# An antibody Fv against the helix and loops of a DUF4286 protein

This site on a DUF4286 family protein from Novosphingobium sp. posed a mixed chemical problem: a helix dotted with small side chains lay beside loops where nonpolar and charged groups alternated. A binder had to cover the one kind while accommodating the other. All structures and outcomes here were computed, with no measured affinities behind them.

Target sequence: MAKYVMVVPTAPTRGQDDDYNAWYDNVHVGEVCSIPGINSCRRFEAAPDSSPNDPPSPYLAIYEIETDDVDSVVAELSRQAGAGEMNMSPALDLEQARMWVYRQR

Starting Fv: VH: EVQLVQSGAEVKKPGESLNISCKASGYTSTFYFDAWVRQLPGKGLEWMGIIFIIDSFTRYSPSFQGQVTISADKSISTAYLQWRSLKASDSAVYYCARHKFFGGYFLLWGRGTLVTVSS VL: QSVLTQPPSVSGAPGQRVTISCAGSSSDIDGYYLYYWYQQLPGTAPKLLIYGNDRQHSGVPDRFSGSKSGTSASLAITGLQAEDEADYYCQSMGAKGKVAWVFGTGTKVTVL

This is the structural model for those sequences.
Amino acid sequence: MAKYVMVVPTAPTRGQDDDYNAWYDNVHVGEVCSIPGINSCRRFEAAPDSSPNDPPSPYLAIYEIETDDVDSVVAELSRQAGAGEMNMSPALDLEQARMWVYRQR
Amino acid sequence: EVQLVQSGAEVKKPGESLNISCKASGYTSTFYFDAWVRQLPGKGLEWMGIIFIIDSFTRYSPSFQGQVTISADKSISTAYLQWRSLKASDSAVYYCARHKFFGGYFLLWGRGTLVTVSS
Amino acid sequence: QSVLTQPPSVSGAPGQRVTISCAGSSSDIDGYYLYYWYQQLPGTAPKLLIYGNDRQHSGVPDRFSGSKSGTSASLAITGLQAEDEADYYCQSMGAKGKVAWVFGTGTKVTVL
Repeated sequence: MAKYVMVVPTAPTRGQDDDYNAWYDNVHVGEVCSIPGINSCRRFEAAPDSSPNDPPSPYLAIYEIETDDVDSVVAELSRQAGAGEMNMSPALDLEQARMWVYRQR
Repeated sequence: EVQLVQSGAEVKKPGESLNISCKASGYTSTFYFDAWVRQLPGKGLEWMGIIFIIDSFTRYSPSFQGQVTISADKSISTAYLQWRSLKASDSAVYYCARHKFFGGYFLLWGRGTLVTVSS
Repeated sequence: QSVLTQPPSVSGAPGQRVTISCAGSSSDIDGYYLYYWYQQLPGTAPKLLIYGNDRQHSGVPDRFSGSKSGTSASLAITGLQAEDEADYYCQSMGAKGKVAWVFGTGTKVTVL
């Protein structure tokens, strides 16, 4: 099995940070980590004053993945999120959500 | 920029088969969903189904399950909508639309394919 | 089955405000919590106006605004202009895994 990180910058709907963070922490992380191969998640707030480049979003989730087939893991997540199989919150700004995958060297 | 280019208008008779296409032009990833949306003459938009291009996972609206087949060829970034046997009631404009990953909305739309089925 | 009901038509004079309701069924309250709005000009494909209940898509004039209350959504057009004459659709993402995407019944806006 190889190790990866999935890097997910996101933003709340304007003025809904508290609802967004509560939903992300209490509902969303658990649903994503229930997908086989996604083992854990750590969440971060942007530190723009300490960032030489502007952070791409006010919040960041980093998921740790261990799998023989990372394409299948990302496909399953994308299917559940995109096909309405997850509990999504109106406090998440879907237009600002992005996702990248990096393999551990 | 990405554009969805749909195949041209079709004039058919009841009982005939049909395959219409929606090709993404421009640079794009394979992690996206393409939907088919029907618009009957003078009527609203009806979601027919969706396909995830990378693995061909499909989900149909209950009203269209068993009525059409949605498929894709990811090597040419193309989605298809297919009828085995057309009915006059299938006369409509058919749109393909692409939603953003993580999104439940359709940012990008094709121009539509007019299908006319008449005896 | 359609579960998002819109008025068939609304009208207003230039410069006025019109609103378009989009009502979801109370039995589907958990399934309809992000609303989107599309404009369809005659003979053209729909285009996104509002995403995430109340966010204007890039290039959409500020006079288009969205809001949500419970299982209902509303689109407001202020300063109504002749080019706003079009069909408008709300859309939500259904939960429960049955119907993933639901369009509203559509509203024709007429500028008097």

HC and LC mark the binder's heavy and light chains, each numbered sequentially. Initially, HC Phe31, Phe33, Phe52 and Phe57 lined the target helix from Val74 to Gly82, while LC Tyr33 and Leu34 met the target loop around Pro90. Each round made a replacement in the baseline, the best design so far.

## The Pro90 loop and the end of the helix

Given LC L34I, the model expected essentially unaltered binding, and the baseline stood. Either isomer rested on target Pro90 from CDR-L1, so branching seemed unimportant. New salt bridges elsewhere, from HC Asp55 to target Arg79 and LC Asp54 to target Arg14, brought no net benefit.

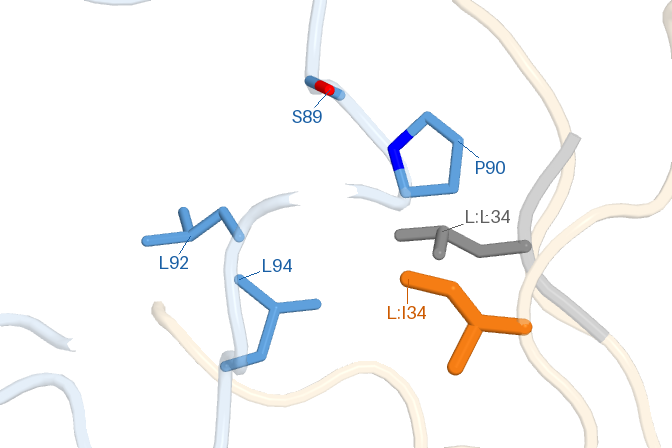
LC L34I, with the old side chain gray, the new one orange, and target Ser89, Pro90, Leu92 and Leu94 blue. In every panel, a dashed line is a polar contact in that particular model; the discussion ignores those that don't recur across predictions.

The binder bearing HC I50K was predicted to stick far worse than the baseline. This CDR-H2 isoleucine had made no lasting target contact, yet the lysine variant could not be placed reliably. A charge here may have disturbed the Fv's own packing.

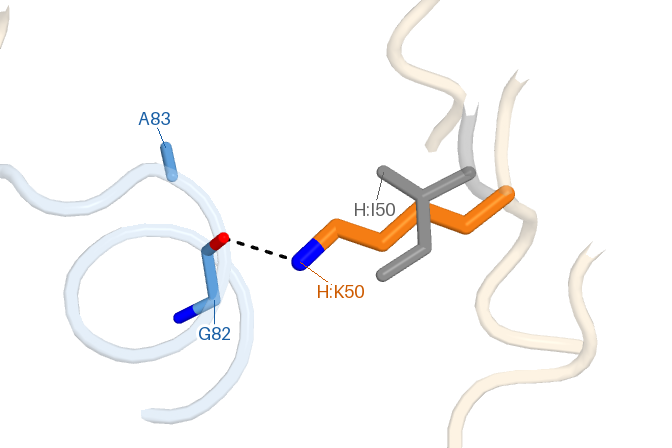
HC I50K, shown with target Gly82 and Ala83.

For LC Y33E, the computed call was little change, and tyrosine stayed. Its ring had spanned target Met88, Ser89 and Pro90, whereas glutamate reached only Pro90. A new hydrogen bond from HC Lys100 to the target Leu94 backbone may have offset the smaller CDR-L1 footprint.

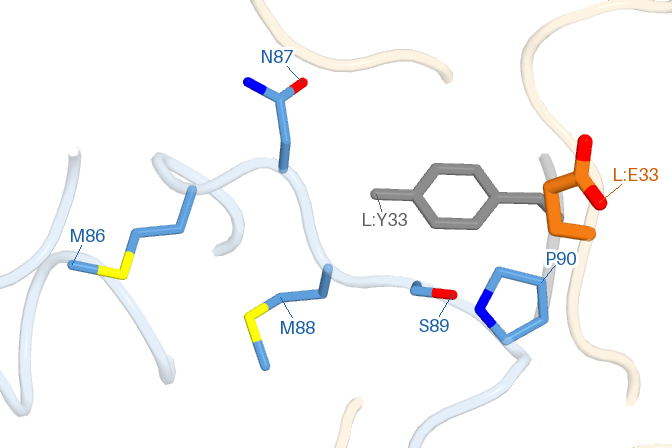
LC Y33E beside the target loop from Met86 to Pro90.

With LC W101F, the model expected diminished binding. The CDR-L3 tryptophan had covered target Gly82 and Ala83, and with phenylalanine the pose became uncertain. Such small residues leave a flat surface that a broad indole probably covered better.

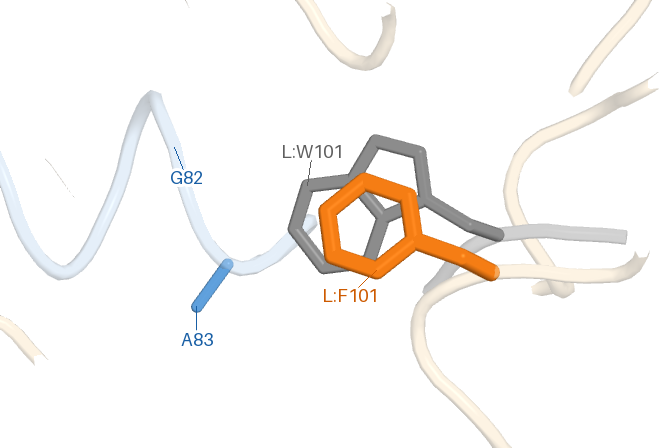
LC W101F with target Gly82 and Ala83.

## Along the helix and its flanks

The Fv bearing HC F31Y was predicted to bind about as well as the baseline and was not kept. In CDR-H1, phenylalanine had leaned on target Val74; tyrosine did likewise and added Ala75, while LC Tyr33 lost target Pro90. The hydroxyl appeared merely tolerated.

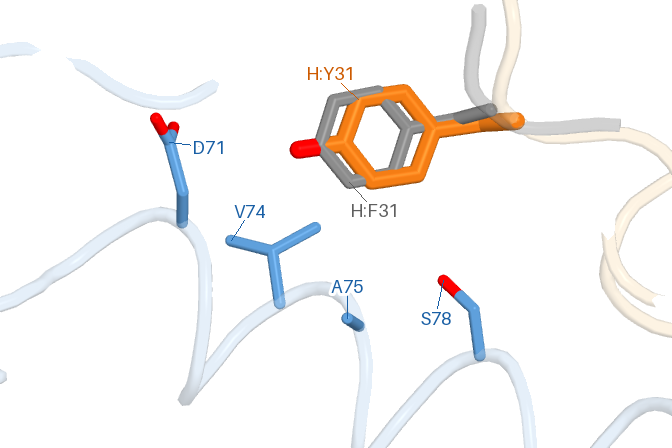
HC F31Y against target Asp71, Val74, Ala75 and Ser78.

For LC G97K, the prediction was weakened binding. The CDR-L3 glycine had grazed target Gly84, and lysine found no stable partner. LC Met93 picked up Gly84, but LC Tyr33 left target Pro90 and HC Arg59 approached target Arg79, perhaps adding repulsion.

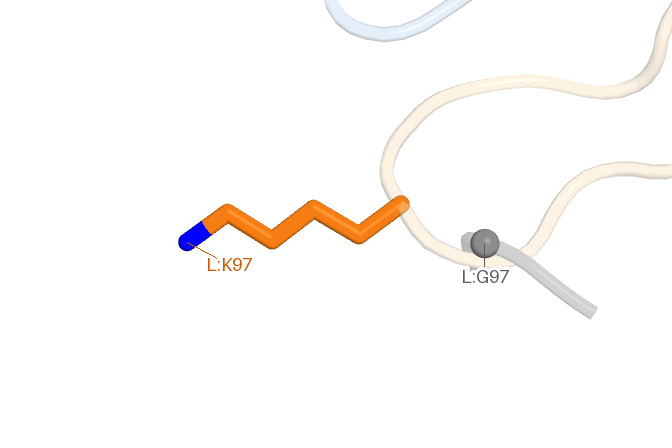
LC G97K, with the old binder overlaid on the new pose and no target residue near enough to draw.

Given HC H99Q, the model expected much the same binding, so histidine remained. Both side chains sat against target Gly82 from CDR-H3, and glutamine added a hydrogen bond to its backbone. That bond may only have repaid the cost of desolvating the amide.

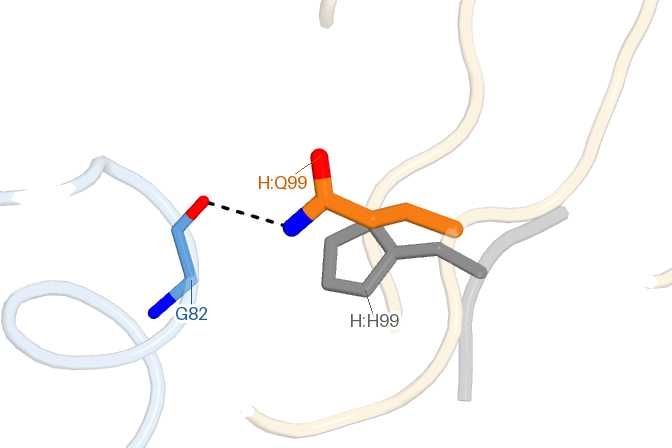
HC H99Q next to target Gly82.

The binder carrying HC F31D was predicted to hold far worse than the baseline. The ring on target Val74 was gone, and no trustworthy pose emerged. Since tyrosine had been tolerated, this position probably needed a nonpolar face, which a short carboxylate could not supply.

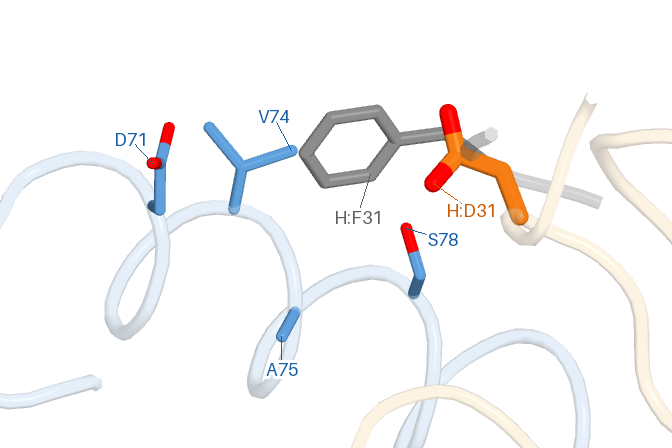
HC F31D with target Asp71, Val74, Ala75 and Ser78.

For HC F102K, the computed verdict was greatly weakened binding. This CDR-H3 phenylalanine had nestled among target Val8, Ala81 and Ala97, and the lysine variant had no dependable placement. That nonpolar patch presumably offered nothing to compensate a buried charge.

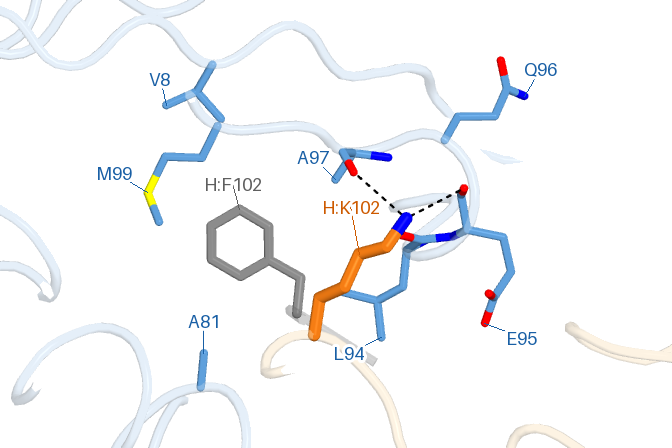
HC F102K among target residues including Val8, Ala81, Ala97 and Met99.

Given HC R59Y, the model expected poorer binding. The CDR-H2 arginine had formed a salt bridge with target Glu85 and a hydrogen bond to the Ala83 backbone. Tyrosine held neither, and HC His99 slipped off target Gly82. A cation likely suited this spot, where a helix's exposed carbonyls adjoined an acid.

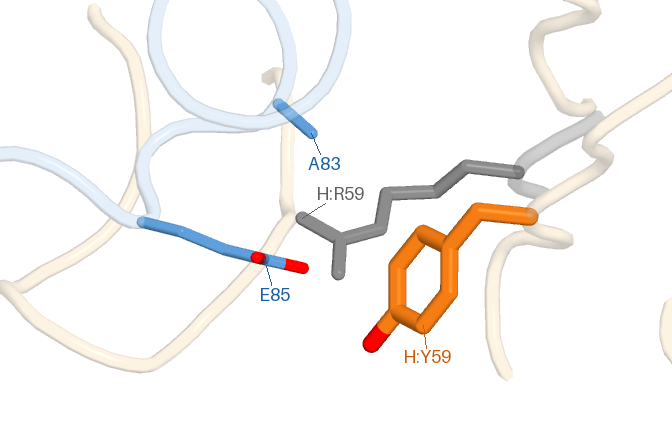
HC R59Y with target Ala83 and Glu85.

The Fv bearing HC D55S was predicted to stick far worse than the baseline. The CDR-H2 aspartate had only brushed target Ala75, yet serine left the complex without a convincing pose. So slight a contact did not explain the loss.

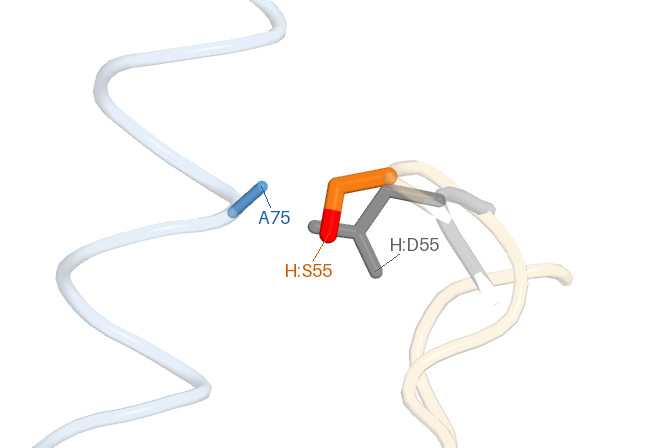
HC D55S near target Ala75.

For HC F52L, the computed call was improved binding, and this became the baseline. Leucine kept the ring's contacts from CDR-H2 to target Ala75, Ser78 and Arg79, while HC Phe31 gained target Asp71 and HC Lys100 gained target Glu95. A smaller hydrophobe may have let the Fv settle more closely on the helix.

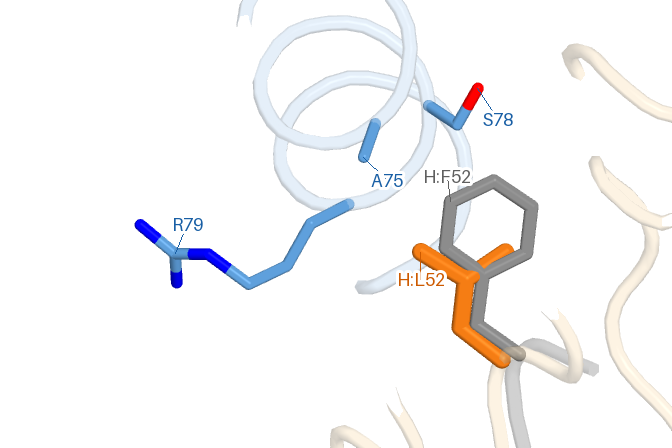
HC F52L against target Ala75, Ser78 and Arg79.

Given HC G104V, the model expected stronger binding, and the replacement was carried forward. The CDR-H3 glycine had lacked a persistent contact; valine lightly touched target Ala81, Gly82 and Gly84. HC Phe102 gained packing on target Leu77 and Ala81, and HC Lys100 gained target Leu94 while losing a hydrogen bond to the Glu95 backbone. HC Phe33 and His99 released target Ser78 and Gly82, respectively. Valine perhaps helped by stiffening and repositioning its loop.

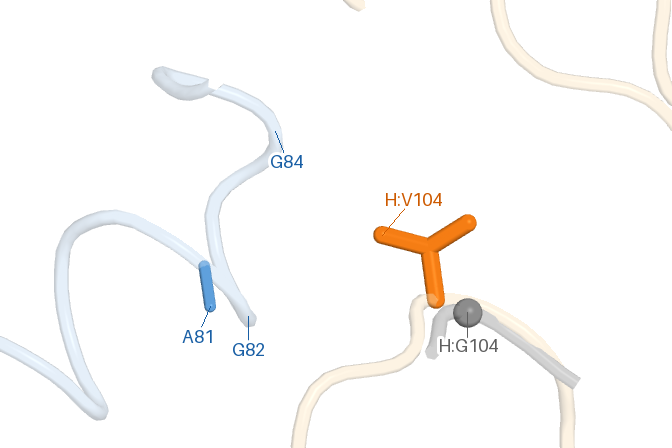
HC G104V with target Ala81, Gly82 and Gly84.

## CDR-H1 and the edge around target Asp93

The binder bearing HC T28S was predicted to match the baseline, which stayed as it was. Neither CDR-H1 side chain engaged the target steadily, so the methyl group seemed dispensable, although HC Val104 now settled on target Gly82.

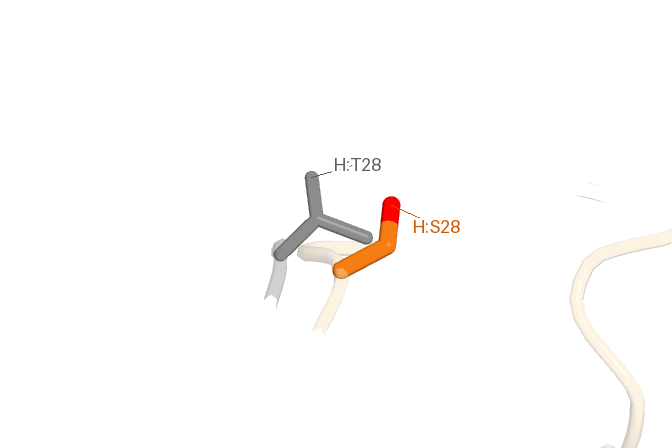
HC T28S, with no target residue within drawing distance.

For LC R55N, the prediction was improved binding, giving a new baseline. The CDR-L2 arginine had by then formed a salt bridge with target Asp93, whereas asparagine only skimmed Thr13 and Pro90. HC Val104 gained packing on target Gly82, and HC Lys100 left target Glu95. The exposed bridge was perhaps worth less than the cost of a long cation, which had initially sat near target Arg14.

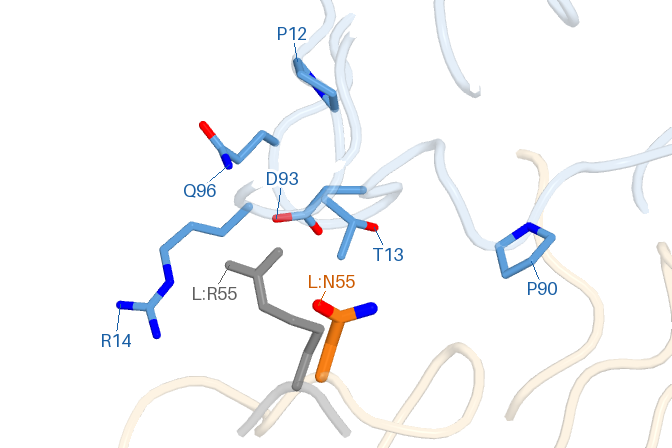
LC R55N among target residues including Thr13, Arg14, Pro90 and Asp93.

Given LC Y51F, the model expected sharply diminished binding. This framework tyrosine had lain against target Asp93 and Glu95 and hydrogen-bonded to Asp93. Phenylalanine kept the packing without the bond, suggesting that a covered carboxylate needed its donor. Elsewhere, HC Lys100 lost target Leu94 and HC Phe33 regained target Ser78.

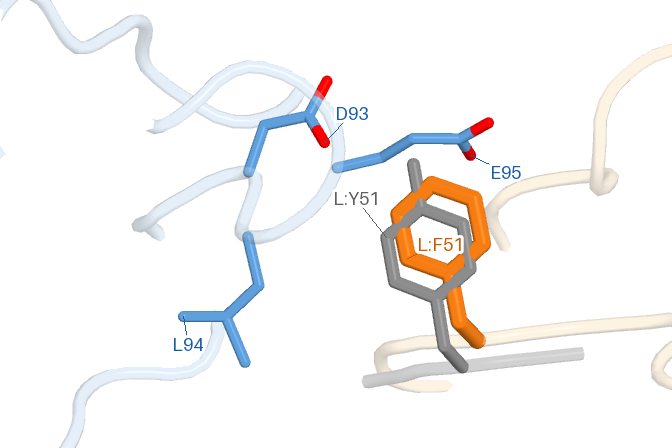
LC Y51F beside target Asp93, Leu94 and Glu95.

The Fv carrying HC F33I was predicted to bind about as well as the baseline and was not adopted. The CDR-H1 ring had touched target Arg79 and Gly82; isoleucine retained only Gly82, and HC Leu52 lost target Ser78. A smaller hydrophobe apparently sufficed.

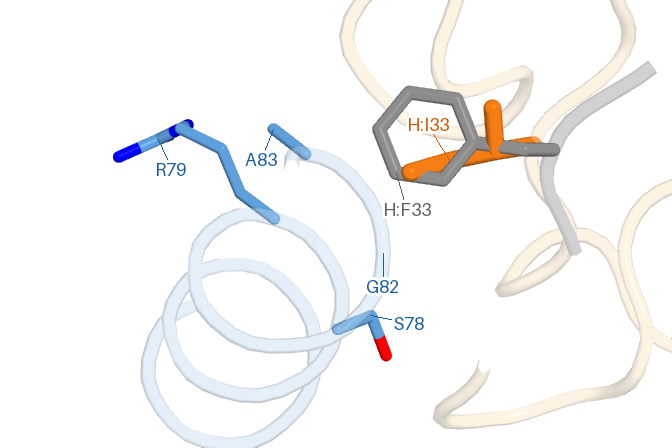
HC F33I with target Ser78, Arg79, Gly82 and Ala83.

For LC N55G, the computed call was much weaker binding. The asparagine's light contacts with target Thr13 and Pro90 vanished, and HC Lys100 left target Leu94, though HC Asp55 gained a salt bridge to target Arg79. Glycine may have loosened CDR-L2, so that a modest side chain served better than either arginine or none.

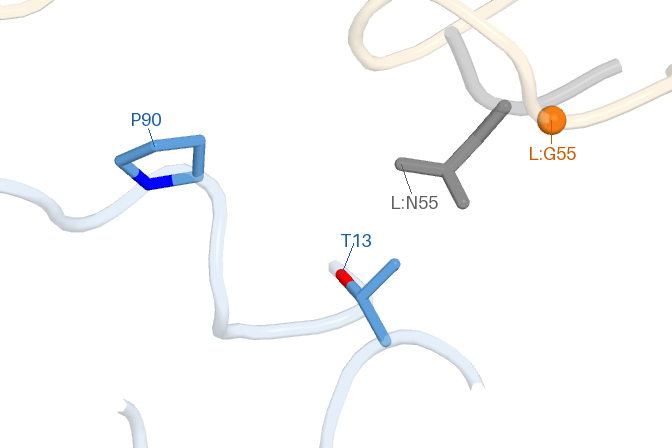
LC N55G with target Thr13 and Pro90.

## The whole interface

The best design combined HC F52L/G104V with LC R55N and was predicted to bind far better than the start, with a confidently modelled interface.

Final Fv: VH: EVQLVQSGAEVKKPGESLNISCKASGYTSTFYFDAWVRQLPGKGLEWMGIILIIDSFTRYSPSFQGQVTISADKSISTAYLQWRSLKASDSAVYYCARHKFFGVYFLLWGRGTLVTVSS VL: QSVLTQPPSVSGAPGQRVTISCAGSSSDIDGYYLYYWYQQLPGTAPKLLIYGNDNQHSGVPDRFSGSKSGTSASLAITGLQAEDEADYYCQSMGAKGKVAWVFGTGTKVTVL

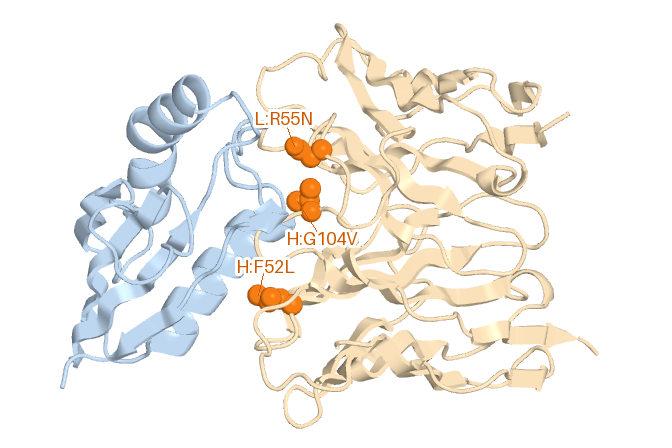
The final complex, with the target pale blue, the binder pale orange and side chains that differ from the start as orange spheres.

The predictions favored nonpolar cover along the target helix, sized to each spot: an aromatic at HC 31 over Val74, leucine at HC 52 over Ala75 to Arg79, and HC Val104 and LC Trp101 over Gly82. HC Phe102 suited the patch formed by target Leu77, Ala81 and Met99. At the polar edges they favored specific partners, HC Arg59 for target Glu85 and the Ala83 backbone, and the LC Tyr51 hydroxyl for target Asp93, with a compact, neutral asparagine at LC 55.

HC 28, 33 and 99 and LC 33 and 34 tolerated the replacements tried. The predictions argued against aspartate at HC 31, lysine at HC 50, HC 102 or LC 97, a smaller ring at LC 101, and glycine at LC 55. They also favored keeping HC Asp55, however little it appeared to touch the target.